# Fitting an antibody to a Marinitoga DUF370 protein

A histidine on a strand of the DUF370 domain-containing protein from Marinitoga offers a binder both a ring to lean against and backbone to hydrogen-bond with. Around it lie hydrophobic patches and charged side chains. Here an antibody Fv is varied against this site. Every structure and every effect on binding described is predicted by computation rather than measured.

Target sequence: MAIINVTKNSFIIAERIHSIIPEKFSHFKRLKKEHRNTTSLVDLTYGKSVKSILFTDSGHMFLLAIPVNKIFEKIRRVNEQ

Starting Fv: VH: EVQLVESGAEVKKPGSSVKVSCKASGGTSVLDYMSWVRQAPGQGLEWMGRIALRSGGTRYAQKFQGRVTITADESTSTAYMELSSLRSEDTAVYYCARFVITESFFFREYWGQGTTVTVSS VL: QSALTQPASVSGSLGQSVTISCTGTSSDIGRYGLVSWYQQHPGKAPNLMIYDTYRRSGVSNRFSGSKSGNTASLTISGLQAEDEADYYCSSMSVDEWQVFGGGTKLTVL

Backbone model:
């Protein structure tokens, strides 16, 4: 079971990733509005700019300060182990 | 160049099972997911399930839960989809599709040529 | 059964524009804001054209995707004969890794 870190202390199981998209056109604002009263939207930016949005098959959405190409690089490294 | 080559067409009787293979050739060492999608004649696309090739972790569509089994053999770069208790409505073209998320921003999706499965008495 | 609703067919003349709609629910497009578009020519496997709102490399800029609320749209401008095909939208839902729309047949007149 491959695990990637998306912050210093936050990890995601790679096989649970459904989609990763760059933040553009205020997509994160739409998600915050739609999910303001749920635990499904998880902000892991710690106050930094949202650079990517990661969707899991558990129904969670993660706001990340890591650009998409860096997330792909982390997945590649785990797959090469 | 990545290619997905599926097994040949099959004719099956109701109540039997079919096992379709999908062999990836070319650069498959970074393959994350292999999905199976079917299409009945004149109908739309229907997702059946997927396997995470590195871990063997599977997800199945609710409609097929209990009848479909997806497996993979990493040593031969081949995925398999087995559908049991076949009915005439299972007559369809069965596609394998590989989803790769290791590209820079862009992901890639590769499709096999499709396997025709005909279920008839 | 399709979780995403598309018109069964649309048509347009050479050089014109058409838009294909894809309407989901609060369990899919409305929940995640994710949608993808596939083109399928007769006898061929589907081909991914648009991931979310981003065009795949090599796909003409005549194809564009947009989304609002529970609805996504594929717009094809400057219609050409080779655009005649079936088009499917796709999304994730709370229960399924992937769901497809019912498909739309585009006829170029």

Numbering runs sequentially along each chain. Binder residues carry VH or VL; all others belong to the target. Each round mutates the incumbent, the best design so far, and is compared with it.

## Round 1

What does VH G57E/R59Q do?

The pair is computed to be unfavorable, so the start remains the incumbent. VH R59 forms a salt bridge with target D57 despite sitting near positive R16, while VH G57 grazes E15. The variant has no reliable pose, but losing the bridge or placing an acid beside E15 could each hurt.

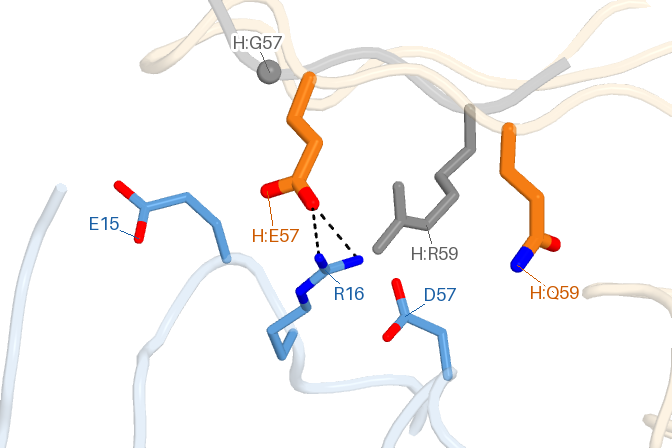
VH G57E/R59Q, with old side chains gray, new ones orange, and target E15, R16 and D57 blue. Here and below, any dashes link polar atoms that lie close in one sampled model; the discussion ignores those that don't recur across predictions.

## Round 2

How does VH R54K with VL M92Q fare?

It is computed to be unfavorable and is dropped. VH R54 rests against N79 and hydrogen-bonds to its backbone; VL M92 leans on H18. The new contacts are uncertain, though lysine has fewer hydrogen-bond donors and glutamine is more polar.

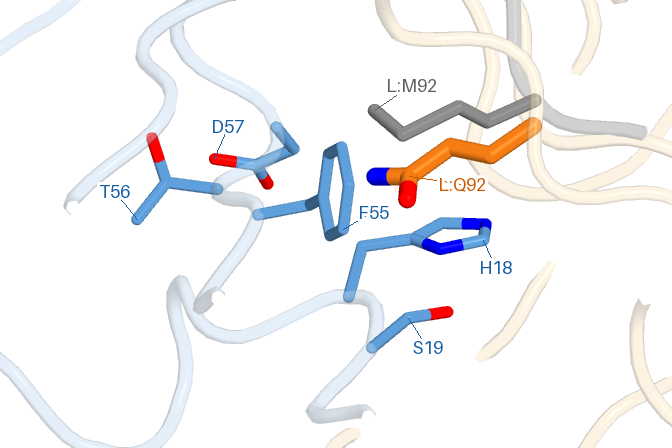
VL M92Q, laid onto the earlier pose, near target H18, F55 and D57.

## Round 3

What about VH A52H/R59I?

The incumbent stays, as these mutations are computed to be unfavorable. VH A52 has no lasting target contact, and isoleucine cannot replace the salt bridge to D57. Without a dependable pose, that explanation is tentative.

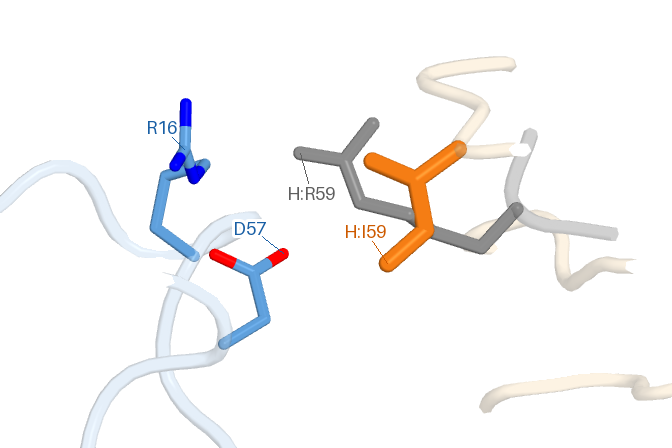
VH R59I beside target R16 and D57.

## Round 4

What follows from VH S104E with VL M92K?

This combination is computed to be unfavorable and is set aside. VH S104 has no regular target partner, while VL K92 puts a charge where methionine meets H18. Burying that charge may be costly, although the variant cannot be placed confidently.

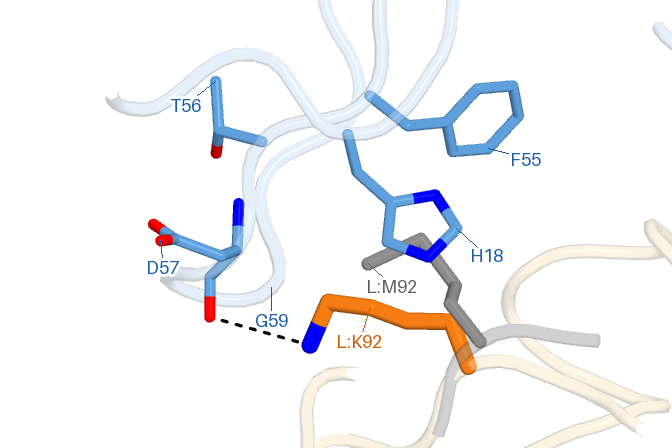
VL M92K near target H18, F55 and D57.

## Round 5

How does VH R59S with VL G30L compare?

Computed to be unfavorable, it leaves the start in place. Serine gives up the bridge to D57, and leucine adds bulk where VL G30 skims target R30. Either might matter; the pose is unresolved.

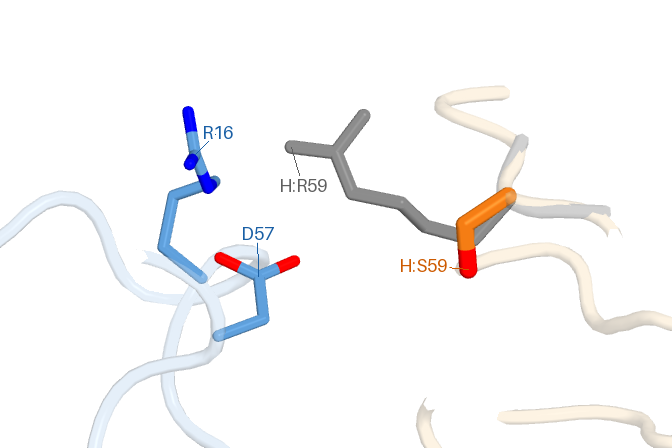
VH R59S, laid onto the earlier pose, with target R16 and D57.

## Round 6

What does VL Y54N do alone?

It is computed to be favorable and becomes the incumbent. The tyrosine lies against P22 and K24, whereas asparagine only brushes F25. Elsewhere, VH L31 gains I75 and VL R31 gains G59, while contacts with target V68, S40 and R30 are lost. The smaller side chain may let the Fv settle differently.

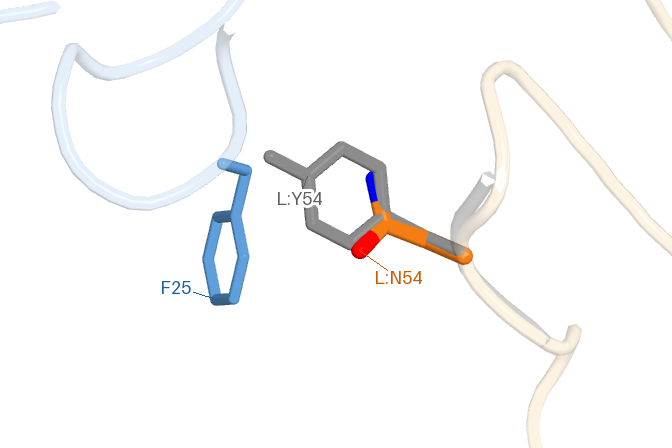
VL Y54N near target F25, with the old binder laid onto the new pose.

## Round 7

What comes of VH I101L/F107Y?

The pair is computed to be strongly favorable and is carried forward. VH residue 101 switches from F72 to S19, and VH L31 picks up A14 and F72, although some packing on N79 and G59 lapses. Leucine's different branching may let the loops share this surface better. VH residue 107 has no steady target contact in either form, but an indirect contribution remains possible.

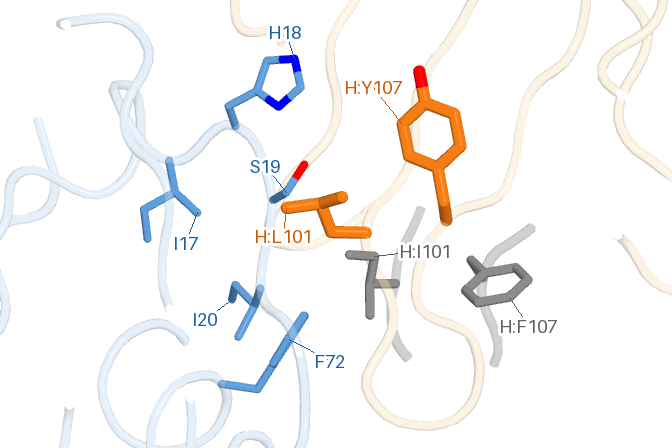
VH I101L/F107Y with target H18, S19, I20 and F72.

## Round 8

Where does VH G57D/F106Y lead?

The result is computed to be strongly unfavorable and is discarded. The new aspartate forms a salt bridge with R16, and VH Y106 reaches P22 and F25, where phenylalanine had no steady contact. However, VH L31 loses F72 and VL K67 loses a bridge to E34. Those losses may outweigh the gains.

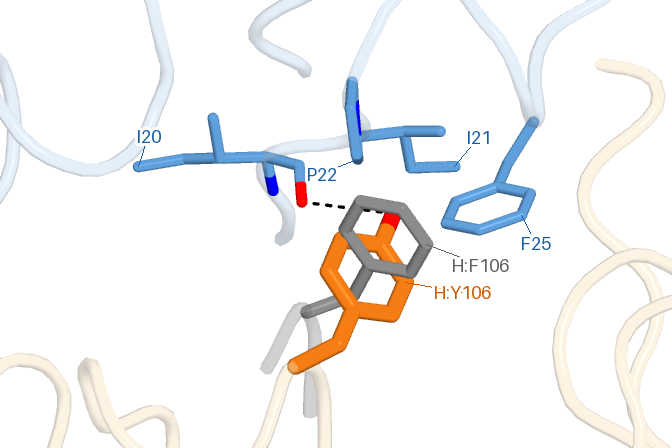
VH F106Y near target P22 and F25, with the old binder laid onto the new pose.

## Round 9

And VH F106I by itself?

It is computed to be strongly unfavorable, so phenylalanine stays. Neither side chain touches the target consistently, yet VH L31 loses A14 and F72, and VH V30 loses R76, despite gains elsewhere. VH F106 may support the loop arrangement in a way that neither isoleucine nor tyrosine reproduces.

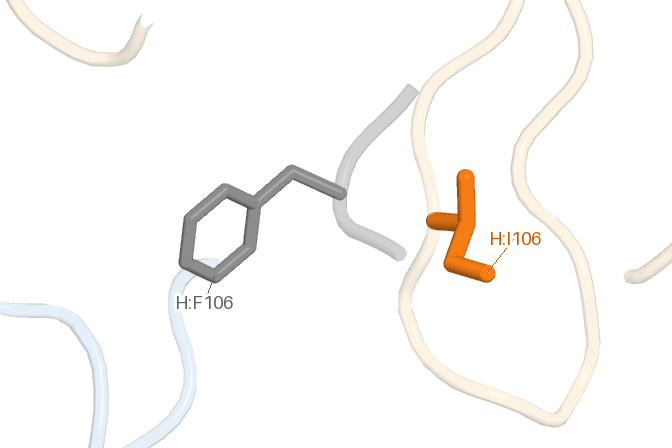
VH F106I, with the old binder laid onto the new pose and no target residue close enough to draw.

## Round 10

What happens with VH L53R and VL M92L?

Together they are computed to be favorable, and both join the incumbent. VL residue 92 keeps H18 and trades F55 for D57 while staying nonpolar. VH residue 53 has no steady contact before or after. Nearby, VH S29 gains a hydrogen bond to N79, and VH V30 moves from F72 and R76 to A14 and V78. Neither mutation can be credited separately.

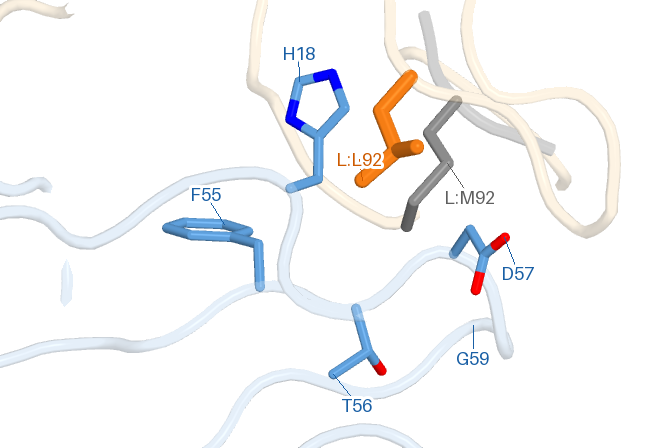
VL M92L among target H18, F55 and D57.

## Round 11

How does VH T102Y with VL V94Y turn out?

The incumbent holds: the pair is computed to be strongly unfavorable. VH residue 102 still only grazes F72. VL Y94 firms up a glancing contact with G59, but VL Y32 loses its hold on T56 and VH L101 loses H18. The larger rings may displace their neighbours.

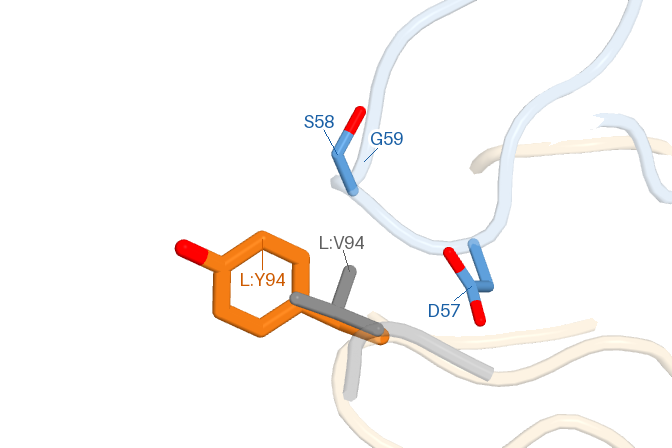
VL V94Y beside target D57, S58 and G59.

## Round 12

What is the effect of VH R54V/E103V?

It is computed to be strongly unfavorable, and neither valine is kept. They still touch N79 and F72, respectively, but VH R54's hydrogen bond to the N79 backbone disappears, as do VH E103's salt bridge with R76 and packing against N69. VH S29 and VH V30 also lose contacts. Short nonpolar groups seem poorly matched to these polar partners.

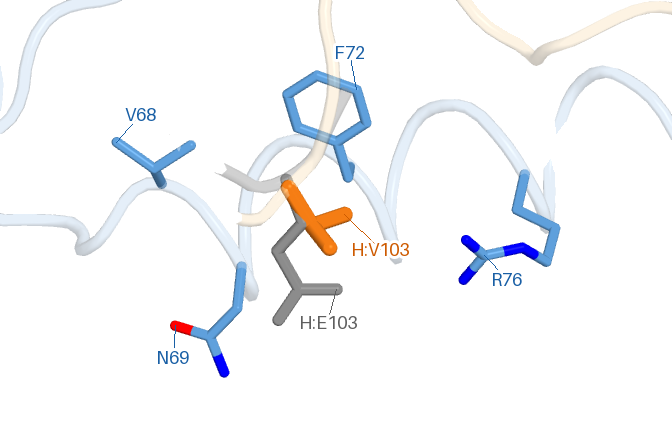
VH E103V with target N69, F72 and R76.

## Round 13

What does VL R31K/L34N bring?

This variant is computed to be strongly unfavorable and is dropped. VL R31 hydrogen-bonds with H35, S40 and the G59 backbone; lysine merely brushes H35 and S40. VL L34 covers F55, whereas asparagine just skims S19. Keeping the charge apparently does not preserve arginine's network, and uncovering F55 may add to the cost.

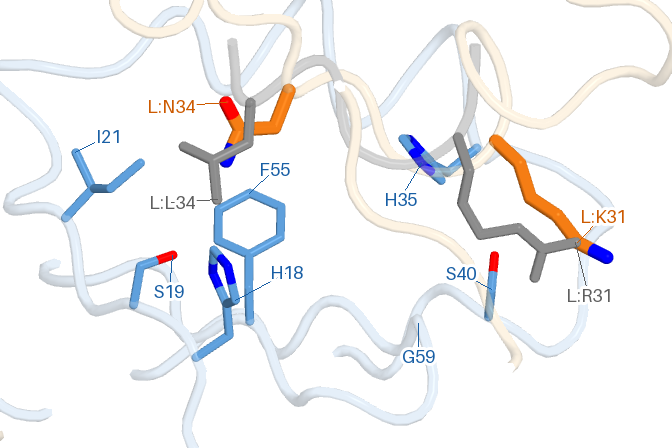
VL R31K/L34N with target S19, H35, S40, F55 and G59.

## Round 14

How does VH L31K fare?

Leucine stays, because lysine is computed to be strongly unfavorable. VH L31 nestles among A14, I17, F72 and I75. No trustworthy pose emerges for the variant, but this hydrophobic patch probably offers nothing to offset burying a charge.

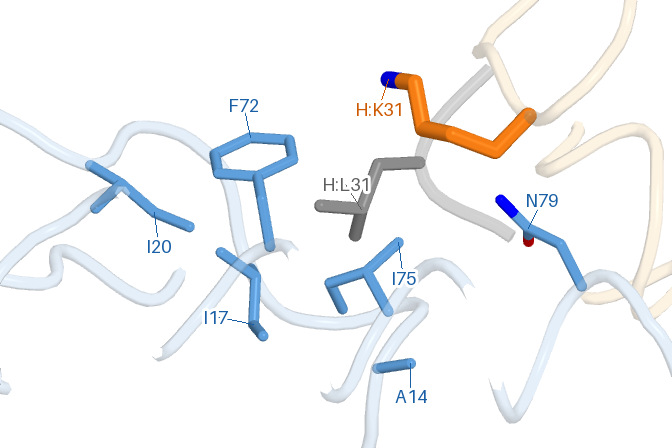
VH L31K, laid onto the earlier pose, among target A14, I17, F72 and I75.

## Round 15

What about VL Y32F/L92I?

The pair is computed to be unfavorable and is not retained. Phenylalanine still meets F55, G59 and M61, but loses T56 packing and tyrosine's hydrogen bonds to the T56 and G59 backbone. Isoleucine keeps H18 and loses D57. The missing hydroxyl is a plausible cause, though altered branching may share responsibility.

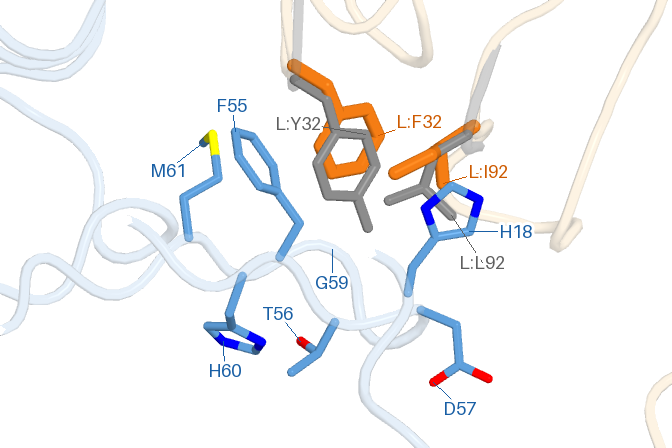
VL Y32F/L92I with target H18, F55, T56, D57, G59 and M61.

## Round 16

What results from VH R59E with VL R31N?

The combination is computed to be strongly unfavorable, leaving the incumbent unchanged. Glutamate would face D57 with a like charge, and asparagine is probably too short to span S40 and G59 as arginine does. Both are inferences, since the variant's placement is uncertain.

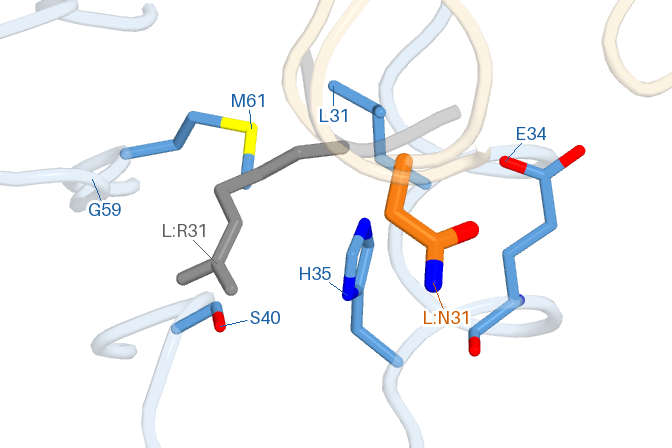
VL R31N, laid onto the earlier pose, near target H35, S40 and G59.

## Round 17

How does VL W97F compare?

It is computed to be strongly unfavorable, so tryptophan remains. VL W97 lies across I17, H18 and D57, and its backbone hydrogen-bonds to H18. The smaller ring may cover too little of this surface, though there is no reliable pose to check.

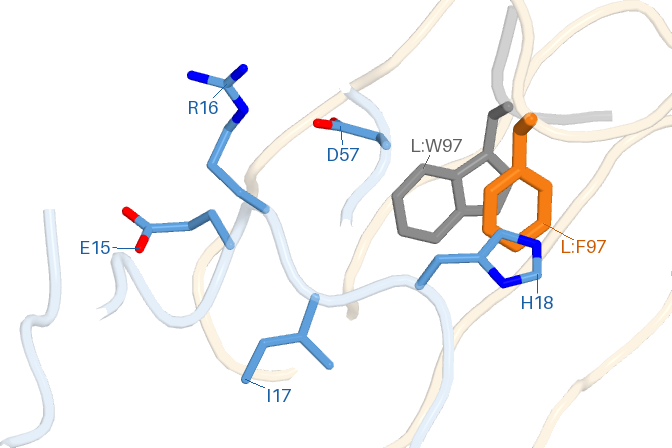
VL W97F beside target I17, H18 and D57.

## Round 18

What do VH R50N and VL L34I do together?

They are computed to be strongly unfavorable and are set aside. Asparagine loses VH R50's hydrogen bond to the E15 backbone, and VL residue 34 moves from F55 to I21. The pose shifts, costing contacts with V78 and N79. Shorter reach, different branching or both may be responsible.

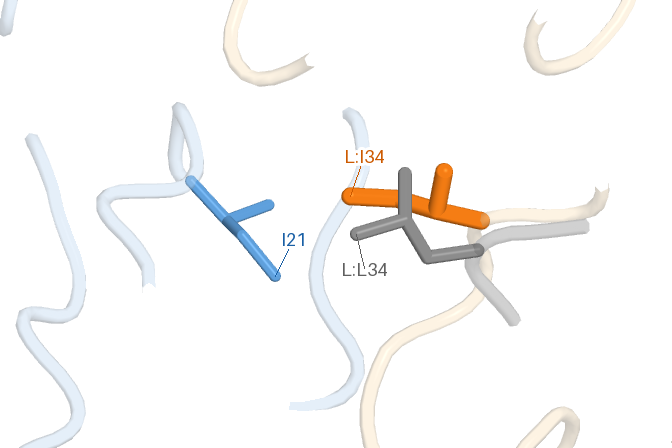
VL L34I near target I21, with the old binder laid onto the new pose.

## The resulting design

The best design comes from round 10 and carries VH L53R/I101L/F107Y and VL Y54N/M92L. Relative to the start, this set is computed to be strongly favorable, with a confidently predicted interface.

Final Fv: VH: EVQLVESGAEVKKPGSSVKVSCKASGGTSVLDYMSWVRQAPGQGLEWMGRIARRSGGTRYAQKFQGRVTITADESTSTAYMELSSLRSEDTAVYYCARFVLTESFFYREYWGQGTTVTVSS VL: QSALTQPASVSGSLGQSVTISCTGTSSDIGRYGLVSWYQQHPGKAPNLMIYDTNRRSGVSNRFSGSKSGNTASLTISGLQAEDEADYYCSSLSVDEWQVFGGGTKLTVL

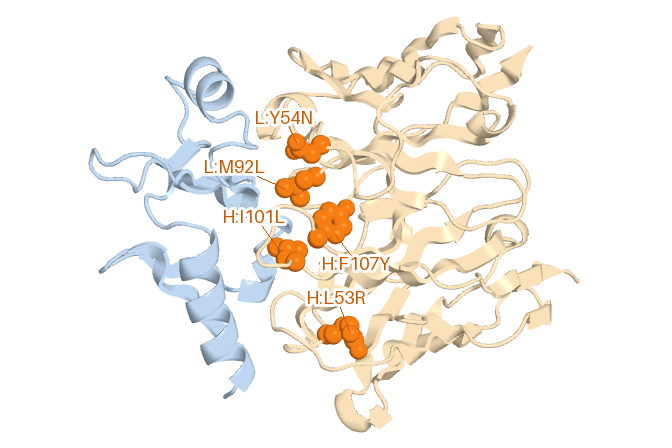
The whole final complex, with the target pale blue, the binder pale orange and side chains that differ from the start as orange spheres.

## What this target wants

The predictions favor well-fitted hydrophobic side chains: VH L31 in the patch formed by A14, I17, F72 and I75, and VL W97 across H18. Single mutations also support asparagine over tyrosine at VL 54, and phenylalanine at VH 106 despite its lack of steady contact. Paired mutations suggest leucines at VH 101 and VL 92 near H18, and at VL 34 against F55.

Around these, the predictions favor polar groups with enough reach, again on paired evidence. VH R59 and VH E103 complement the charges of D57 and R76, while VH R50, VH R54, VL R31 and VL Y32 hydrogen-bond to target backbone.

They disfavor charge in the hydrophobic patch, shortening those polar side chains, and adding contacts at the expense of established ones. Even conservative swaps deserve a look at the whole interface, since modelled contacts often change well beyond the mutated residue.